# Fitting a nanobody to a helical face of Cse2/CasB

The surface covered by this nanobody is built mostly from helices and their flanking loops, with acidic, basic and nonpolar side chains lying close together. It belongs to Cse2/CasB, a type I-E CRISPR-associated protein from Oceanidesulfovibrio.

Target sequence: MSNFGQYQNDTDFWEAVTEWRKRLDNDRGQRAELRRARTPVEIICSPAYQRGFVAHMAIKGFPLNADDIKRLAPAAGLLAHVNVFSGKSHFARQLAASNKGSQEVRDLRFKKLMAIEDTDELYLMLMRLIRYLDGSAHVKSLVRGVFWWNENTKRDWALNYYTA

Starting nanobody: QVQLVETGGGLVQAGGSLRLSCAASGSTSDLGFMGWFRQAPGKEREFVATINWDRGRTYYADSVKGRFTISRDNGKNMVYLQMHSLKPEDTAIYYCAAERKGDYSSPTPVDYWGQGTQVTVSS

Backbone model:
Amino acid sequence: MSNFGQYQNDTDFWEAVTEWRKRLDNDRGQRAELRRARTPVEIICSPAYQRGFVAHMAIKGFPLNADDIKRLAPAAGLLAHVNVFSGKSHFARQLAASNKGSQEVRDLRFKKLMAIEDTDELYLMLMRLIRYLDGSAHVKSLVRGVFWWNENTKRDWALNYYTA
Amino acid sequence: QVQLVETGGGLVQAGGSLRLSCAASGSTSDLGFMGWFRQAPGKEREFVATINWDRGRTYYADSVKGRFTISRDNGKNMVYLQMHSLKPEDTAIYYCAAERKGDYSSPTPVDYWGQGTQVTVSS
Repeated sequence: MSNFGQYQNDTDFWEAVTEWRKRLDNDRGQRAELRRARTPVEIICSPAYQRGFVAHMAIKGFPLNADDIKRLAPAAGLLAHVNVFSGKSHFARQLAASNKGSQEVRDLRFKKLMAIEDTDELYLMLMRLIRYLDGSAHVKSLVRGVFWWNENTKRDWALNYYTA
Repeated sequence: QVQLVETGGGLVQAGGSLRLSCAASGSTSDLGFMGWFRQAPGKEREFVATINWDRGRTYYADSVKGRFTISRDNGKNMVYLQMHSLKPEDTAIYYCAAERKGDYSSPTPVDYWGQGTQVTVSS
């Protein structure tokens, strides 16, 4: 149904995503528009997303179909909040390795994240977590997680969190 | 700086063929993609075809799939658009476009444009 299932195994796809995000640093208007969005629908309806991210990916050889456009919108919105592309650690491992606050507080926050089922709630929670990490995020695990927020993903994130 | 020069445009009858060429010169060491866009009178510039410089991956607009073929010669810094089964709807100014990898100062992946070459397809 979506093309993302195949694309996410292609190194060129991830290069295109990070290149888009880097170019966004040189368009403060588009970045601000994406950063203001409070819901995935606001991202989908945004010119910065449709004429920016979606068009960029098509030009790079990764055209997005309707399903891809819908499900990558929250990822694009979240990436507008990322300043530093962590290259090593899965996003859940980044959350576990933070030395901010007590382990009890960190673990409670992670349990709250794992309990989320609503896409709008997930979007806002992940936005706050990116800020908590000072804008640092592992792009691949974040985008995959948002695209497929299901039990397999939650298991993968829990493994990464509790083995950090 | 990179300069892009298109050649090969002209007048052709419907069903005919043309081959466009684009020569890239200047600081061409880190091209990301090259490709073709076109603009018909009164319309916005639209994507036609692109080729990734390093890996040769191609992508085509639906309107030209099966009729147009993009190719490259990295040794000569050339990109070609072979057009077959031309239709009056293909009438446009065709622009060569290029990305410079590693330089993200532009908000879009097209960093350089050619001056364009006219393709006119008569019925």

Residues are numbered sequentially along each chain, not by an antibody scheme. Every structure and every shift in binding here is computed rather than measured. Each variant is built from, and compared with, the parent sequence, meaning the best design so far.

## Tyr59→Glu + Pro109→Ser

For binding to the target, Tyr59→Glu + Pro109→Ser is predicted to be harmful. The changes replace rings in the CDR2 and CDR3 binding loops with polar side chains. Neither this variant nor the starting design can be placed reliably on the target, so contacts offer no explanation.

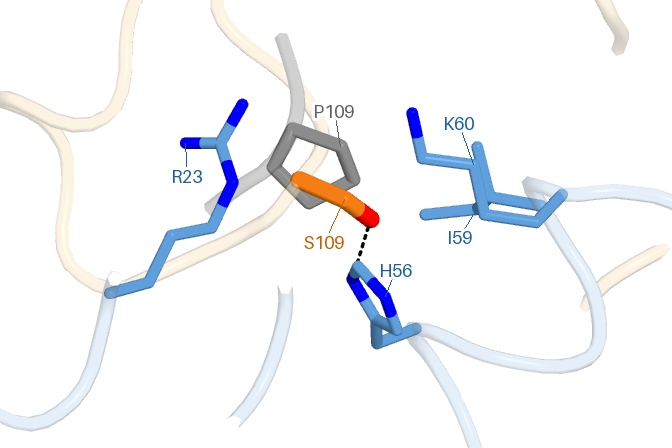
Pro109→Ser, with the old side chain gray, the new one orange, and target Arg23, His56, Ile59 and Lys60 blue. Only one of the repeated predictions is pictured each time, with dashes for its possible hydrogen bonds; a bond that most other predictions lack is treated as absent in the text.

## Phe33→Leu + Arg55→Pro

At first look, Phe33→Leu + Arg55→Pro seems to help predicted binding. A defined pose emerges: Leu33 in CDR1 rests against target Ile59 and Lys60, while Pro55 in CDR2 grazes target Asp12. The smaller leucine may fit better, though either change could be responsible. Both enter the parent sequence.

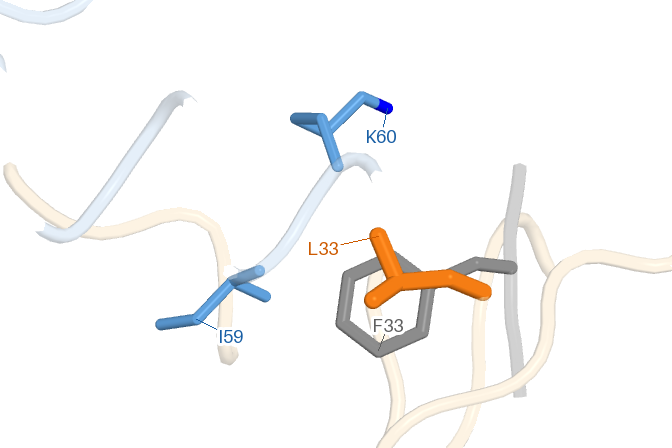
Phe33→Leu with target Ile59 and Lys60.

## Tyr104→Val + Ser106→Asp + Pro109→Tyr

Tyr104→Val + Ser106→Asp + Pro109→Tyr probably impairs binding severely, according to the prediction. In the parent's CDR3, Tyr104 lies along target Glu19, Lys22 and Arg23, the Ser106 backbone hydrogen-bonds to Arg23, and Pro109 meets target Ile59. The variant has no dependable pose, perhaps because this loop no longer fits.

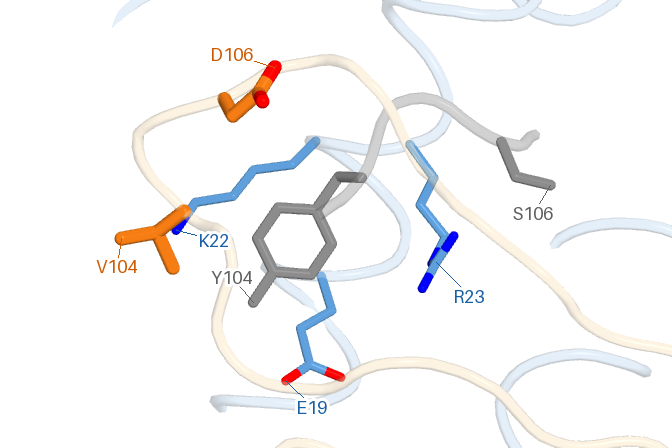
Tyr104→Val + Ser106→Asp, overlaid on the parent's pose, with target Glu19, Lys22 and Arg23.

## Leu33→Val + Ser105→Ala + Pro109→Val

The binder with Leu33→Val + Ser105→Ala + Pro109→Val is expected to bind far less avidly than the parent sequence. Leu33 and Pro109 both lean on target Ile59 in the parent, while Ser105 only brushes target Asn26. Placement becomes uncertain although both valines are nonpolar, hinting that shape matters too.

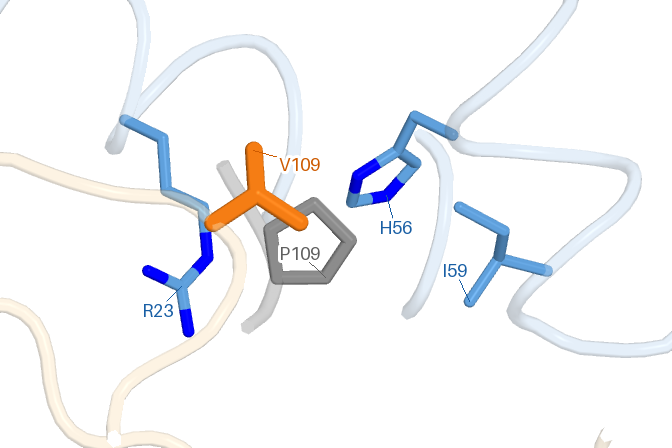
Pro109→Val, overlaid on the parent's pose, with target Arg23, His56 and Ile59.

## Asn52→Tyr + Pro55→Arg + Arg57→Ser

The computed call for Asn52→Tyr + Pro55→Arg + Arg57→Ser is a gain in binding. Where Asn52 merely grazes target Lys60, Tyr52 hydrogen-bonds to its backbone and covers target Asp12. The restored Arg55 lies against target Thr11 and forms salt bridges with Asp12 and Glu15, a plausible match for this acidic patch. Ser57 gives up arginine's bridge to target Asp10 and its packing against Gly61 and Phe62, but hydrogen-bonds to Asp12.

The pose also shifts, taking binder Leu33, Phe47 and Thr50 out of their contacts with target Ile59. All three changes are carried forward.

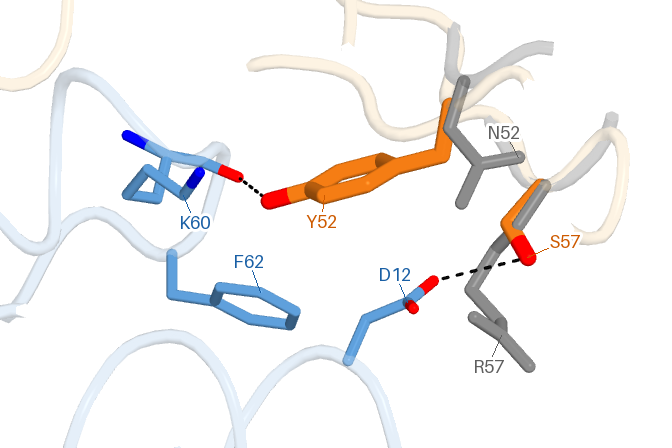
Arg57→Ser + Asn52→Tyr, with the old binder overlaid on the new pose, beside target Asp12, Lys60 and Phe62.

## Leu31→Ile + Tyr52→Asn

With Leu31→Ile + Tyr52→Asn, affinity is expected to fall sharply. No reliable pose remains. Leu31 in CDR1 has no consistent target contact in the parent, so the likelier cause is losing tyrosine's reach to target Asp12 and Lys60.

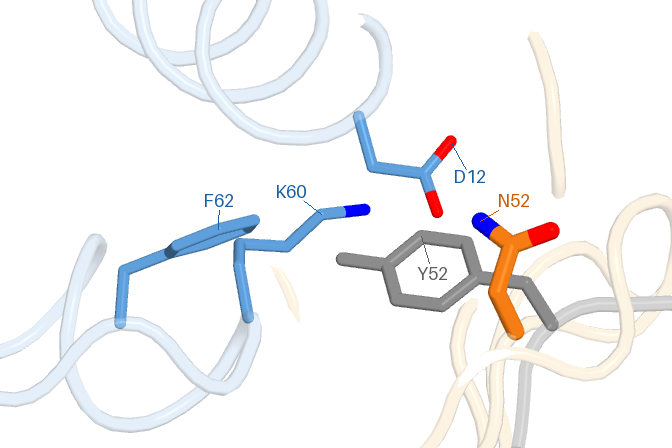
Tyr52→Asn with target Asp12, Lys60 and Phe62.

## Arg55→Pro + Tyr59→Gln + Ser106→Gln

For modelled binding, Arg55→Pro + Tyr59→Gln + Ser106→Gln is very harmful. The parent's Tyr59 hydrogen-bonds to target Asp10 and Asp12 and lies over Gly61 and Phe62. Removing that ring along with the Arg55 salt bridges may explain why the pose is lost, although Gln106 could contribute.

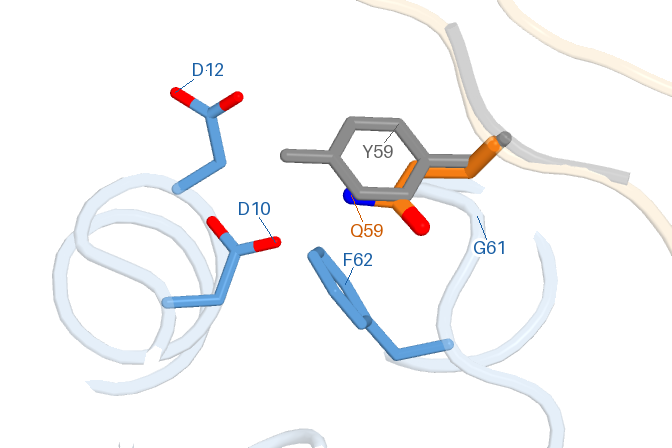
Tyr59→Gln, overlaid on the parent's pose, with target Asp10, Asp12, Gly61 and Phe62.

## Gly32→Lys + Thr50→Asn

Gly32→Lys + Thr50→Asn seems to help predicted binding greatly. Gly32 in CDR1 makes no lasting contact, whereas lysine forms salt bridges with target Glu15 and Glu19, apparently outweighing its closeness to the target's positive Lys60. In CDR2, Asn50 turns threonine's glancing touch into a hydrogen bond with the Lys60 backbone. The changes share the credit, and both join the parent sequence.

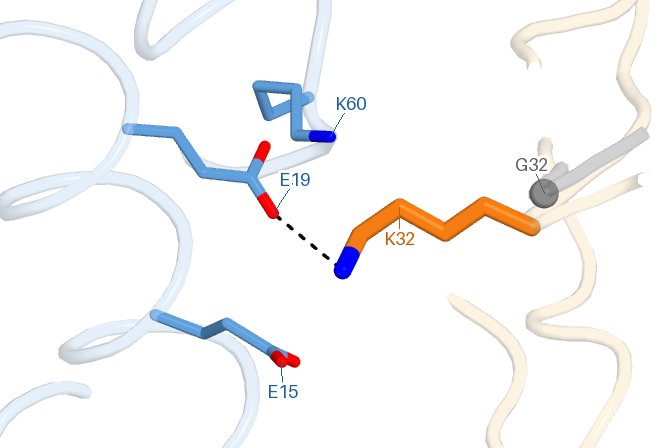
Gly32→Lys with target Glu15, Glu19 and Lys60.

## Lys32→Leu + Tyr52→Arg

Lys32→Leu + Tyr52→Arg is predicted to impair binding badly. Leucine cannot make lysine's salt bridges and only skims target Glu19 and Lys60. Arg52 still covers target Asp12, but it loses the backbone hydrogen bond and brings a presumably unwelcome positive charge near Lys60.

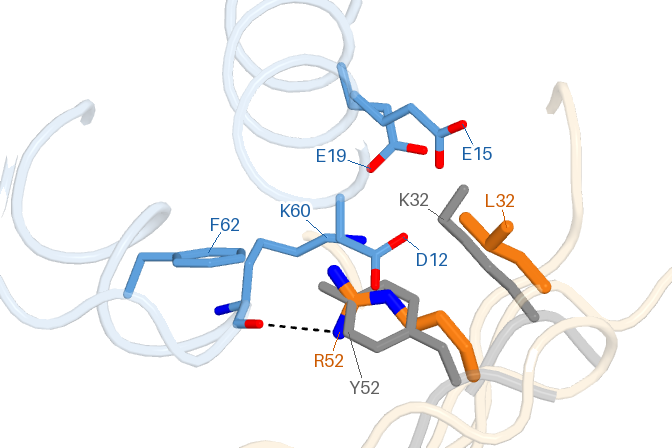
Tyr52→Arg + Lys32→Leu with target Asp12, Glu15, Glu19 and Lys60.

## Tyr52→Arg + Arg55→Ser + Ser106→Gly

The binder with Tyr52→Arg + Arg55→Ser + Ser106→Gly should, by computation, bind much less avidly than the parent sequence. It has no settled placement. The changes remove the groups that bond to target Lys60, Asp12 and Glu15, and glycine may loosen CDR3 beside target Arg23.

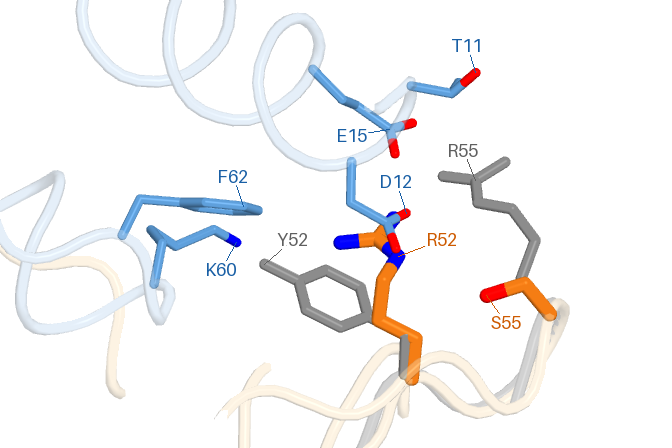
Tyr52→Arg + Arg55→Ser, overlaid on the parent's pose, with target Thr11, Asp12, Glu15 and Lys60.

## Tyr52→Lys + Ser106→Ala

The predicted result of Tyr52→Lys + Ser106→Ala is a large loss in binding. Ala106 keeps the backbone hydrogen bond to target Arg23, so suspicion falls on Lys52, which trades tyrosine's bond to target Lys60 for a close approach of like charges. Binder Pro109 also loses its packing against target His56.

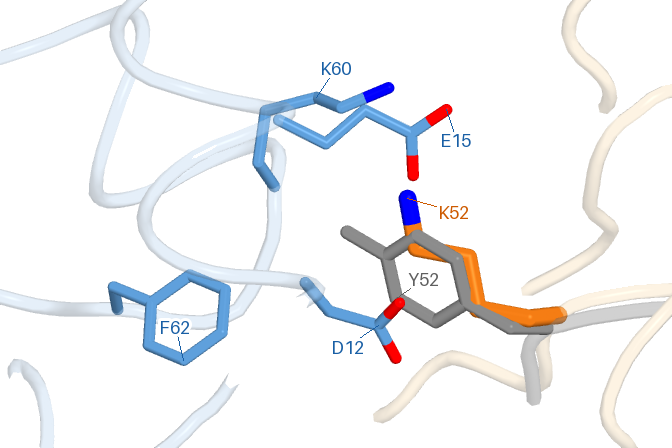
Tyr52→Lys with target Asp12, Glu15, Lys60 and Phe62.

## Asn50→Thr + Tyr52→Asn + Ser57→Arg

Given Asn50→Thr + Tyr52→Asn + Ser57→Arg, affinity is expected to decrease. Thr50 bonds to the target backbone at Ile59 instead of Lys60, and Arg57 regains its bridge to target Asp10. However, Asn52 has no stable partner, and binder Arg55 loses its bridge to target Glu15. The recovered contacts apparently fail to compensate.

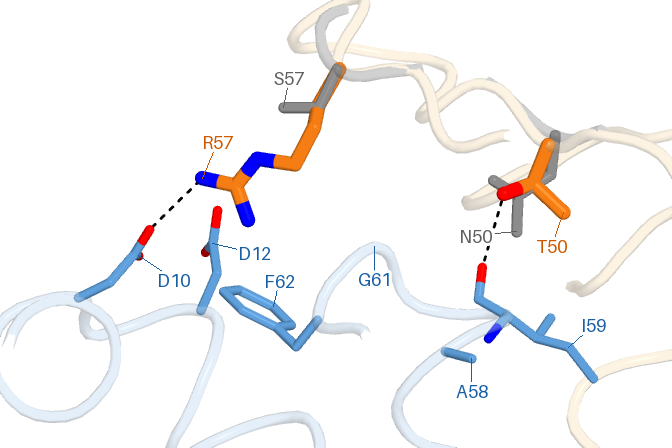
Ser57→Arg + Asn50→Thr, with the old binder overlaid on the new pose, beside target Asp10, Asp12, Ile59 and Phe62.

## Ser57→Asp + Glu99→His + Asp103→Lys

For predicted binding, Ser57→Asp + Glu99→His + Asp103→Lys is highly damaging. In the parent's CDR3, Glu99 pairs with target Arg23 and Lys60, and the Asp103 backbone bonds to Arg23. The variant removes both negative charges and puts one at position 57, where target Asp12 could repel it. With no trustworthy pose, these explanations remain tentative.

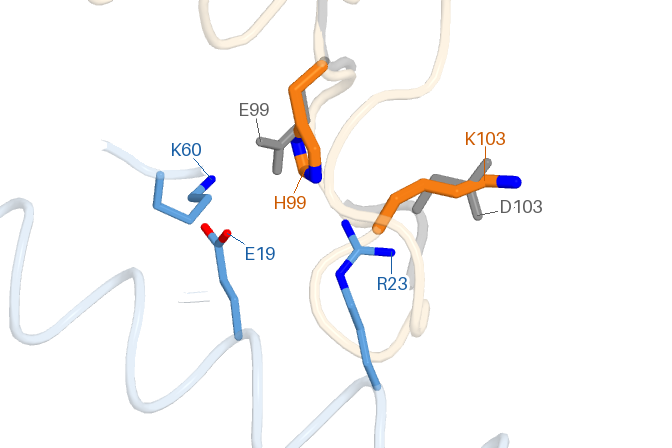
Glu99→His + Asp103→Lys, overlaid on the parent's pose, with target Glu19, Arg23 and Lys60.

## Lys32→Gly + Asn50→Thr + Tyr52→Asn

Lys32→Gly + Asn50→Thr + Tyr52→Asn seems to hurt modelled binding greatly. It strips away side chains that engage target Glu15, Glu19 and Lys60, leaving no clear pose. Only Asn52 separates this sequence from the earlier parent that first carries Tyr52 and does have a pose, which supports a real role for tyrosine.

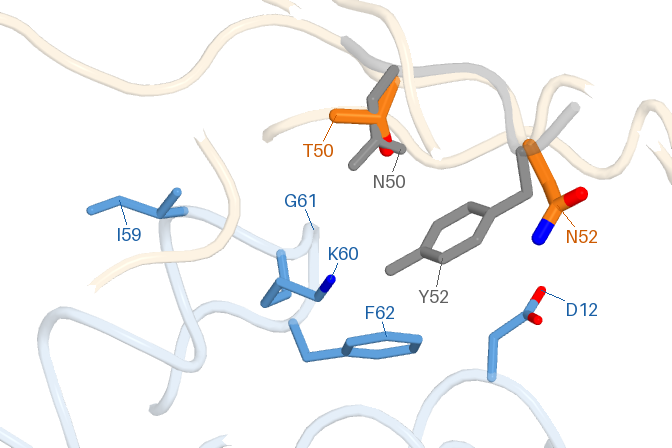
Asn50→Thr + Tyr52→Asn, overlaid on the parent's pose, with target Asp12, Ile59, Lys60 and Gly61.

## Arg55→Met + Tyr59→Arg + Val110→Leu

Arg55→Met + Tyr59→Arg + Val110→Leu probably impairs binding, as modelled. Arg59 replaces tyrosine's hydrogen bonds with salt bridges to target Asp10 and Asp12, and Leu110 in CDR3 meets target Ile59 more fully than valine does. Yet Met55 loses arginine's contacts and binder Tyr52 loses its bond to target Lys60, which may cost more.

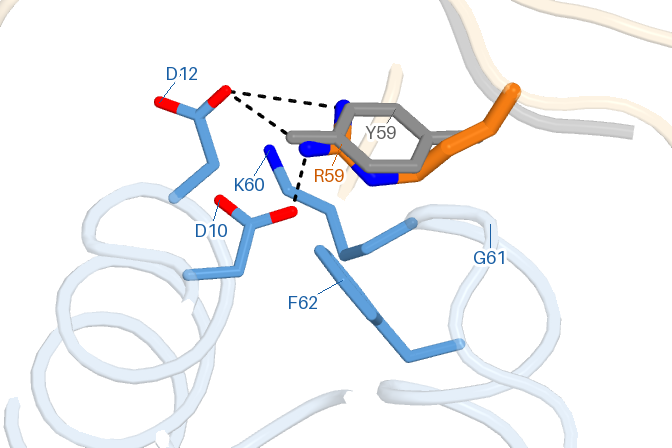
Tyr59→Arg with target Asp10, Asp12, Gly61 and Phe62.

## Pro107→Leu + Thr108→Asn + Asp111→Asn

The binder with Pro107→Leu + Thr108→Asn + Asp111→Asn is predicted to bind more avidly than the parent sequence. Pro107 scarcely reaches target Arg23, whereas leucine nestles against Arg23, Leu24, Asp27 and Gln30. Position 108 loses its backbone bond to Arg23, and position 111 has no steady contact before or after. Leucine's added packing is the likeliest benefit, though it is not tested alone. All three CDR3 changes are kept.

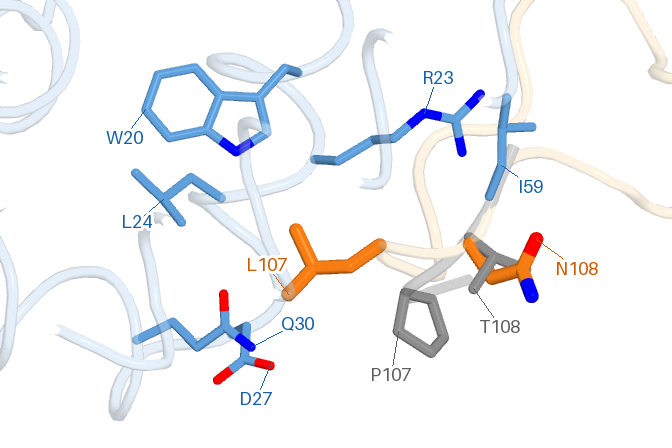
Pro107→Leu + Thr108→Asn with target Arg23, Leu24, Asp27, Gln30 and Ile59.

## Tyr52→Arg + Tyr104→Asp

With Tyr52→Arg + Tyr104→Asp, predicted affinity drops steeply. The rings covering target Asp12 and the Glu19–Arg23 stretch are gone, and the pose is unresolved. Repulsion may add to the loss, with Arg52 near target Lys60 and Asp104 near target Glu19.

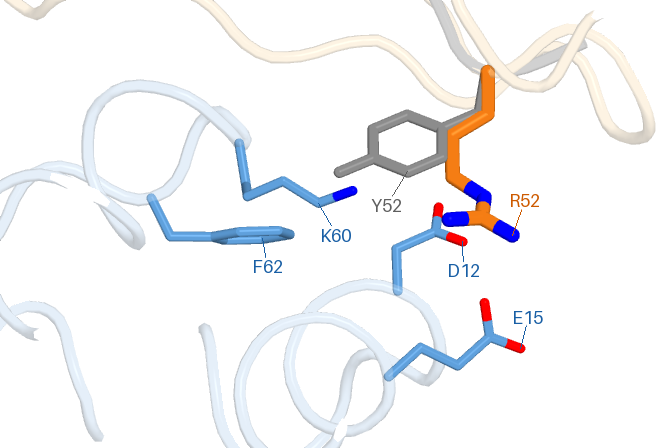
Tyr52→Arg, overlaid on the parent's pose, with target Asp12, Glu15, Lys60 and Phe62.

## What this target wants

The best design is the Pro107→Leu + Thr108→Asn + Asp111→Asn variant, which also inherits Gly32→Lys + Phe33→Leu + Thr50→Asn + Asn52→Tyr + Arg57→Ser. It is predicted to bind far better than the start, with a confidently modelled interface.

Final sequence: QVQLVETGGGLVQAGGSLRLSCAASGSTSDLKLMGWFRQAPGKEREFVANIYWDRGSTYYADSVKGRFTISRDNGKNMVYLQMHSLKPEDTAIYYCAAERKGDYSSLNPVNYWGQGTQVTVSS

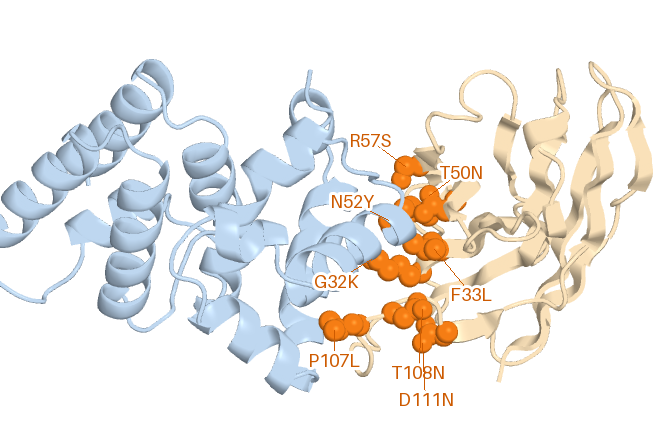
The whole final complex, with the target pale blue, the binder pale orange, and side chains that differ from the start as orange spheres.

The predictions favor long, positive side chains at binder positions 32 and 55, facing target Asp12, Glu15 and Glu19, and an acidic one at 99, facing target Arg23 and Lys60. In CDR2 they favor neutral hydrogen-bond donors: Asn50 and Tyr52 for the target's Lys60 backbone, and Ser57 and Tyr59 for its aspartates. In CDR3 they favor the packing of aromatic Tyr104 and nonpolar Leu107 and Pro109, with backbone hydrogen bonds around target Arg23.

Because every variant combines changes, these assignments are largely inferences. The predictions argue against positive or short side chains at binder position 52, removing the tyrosines at 59 and 104, and giving up the charges at 32, 55 and 99.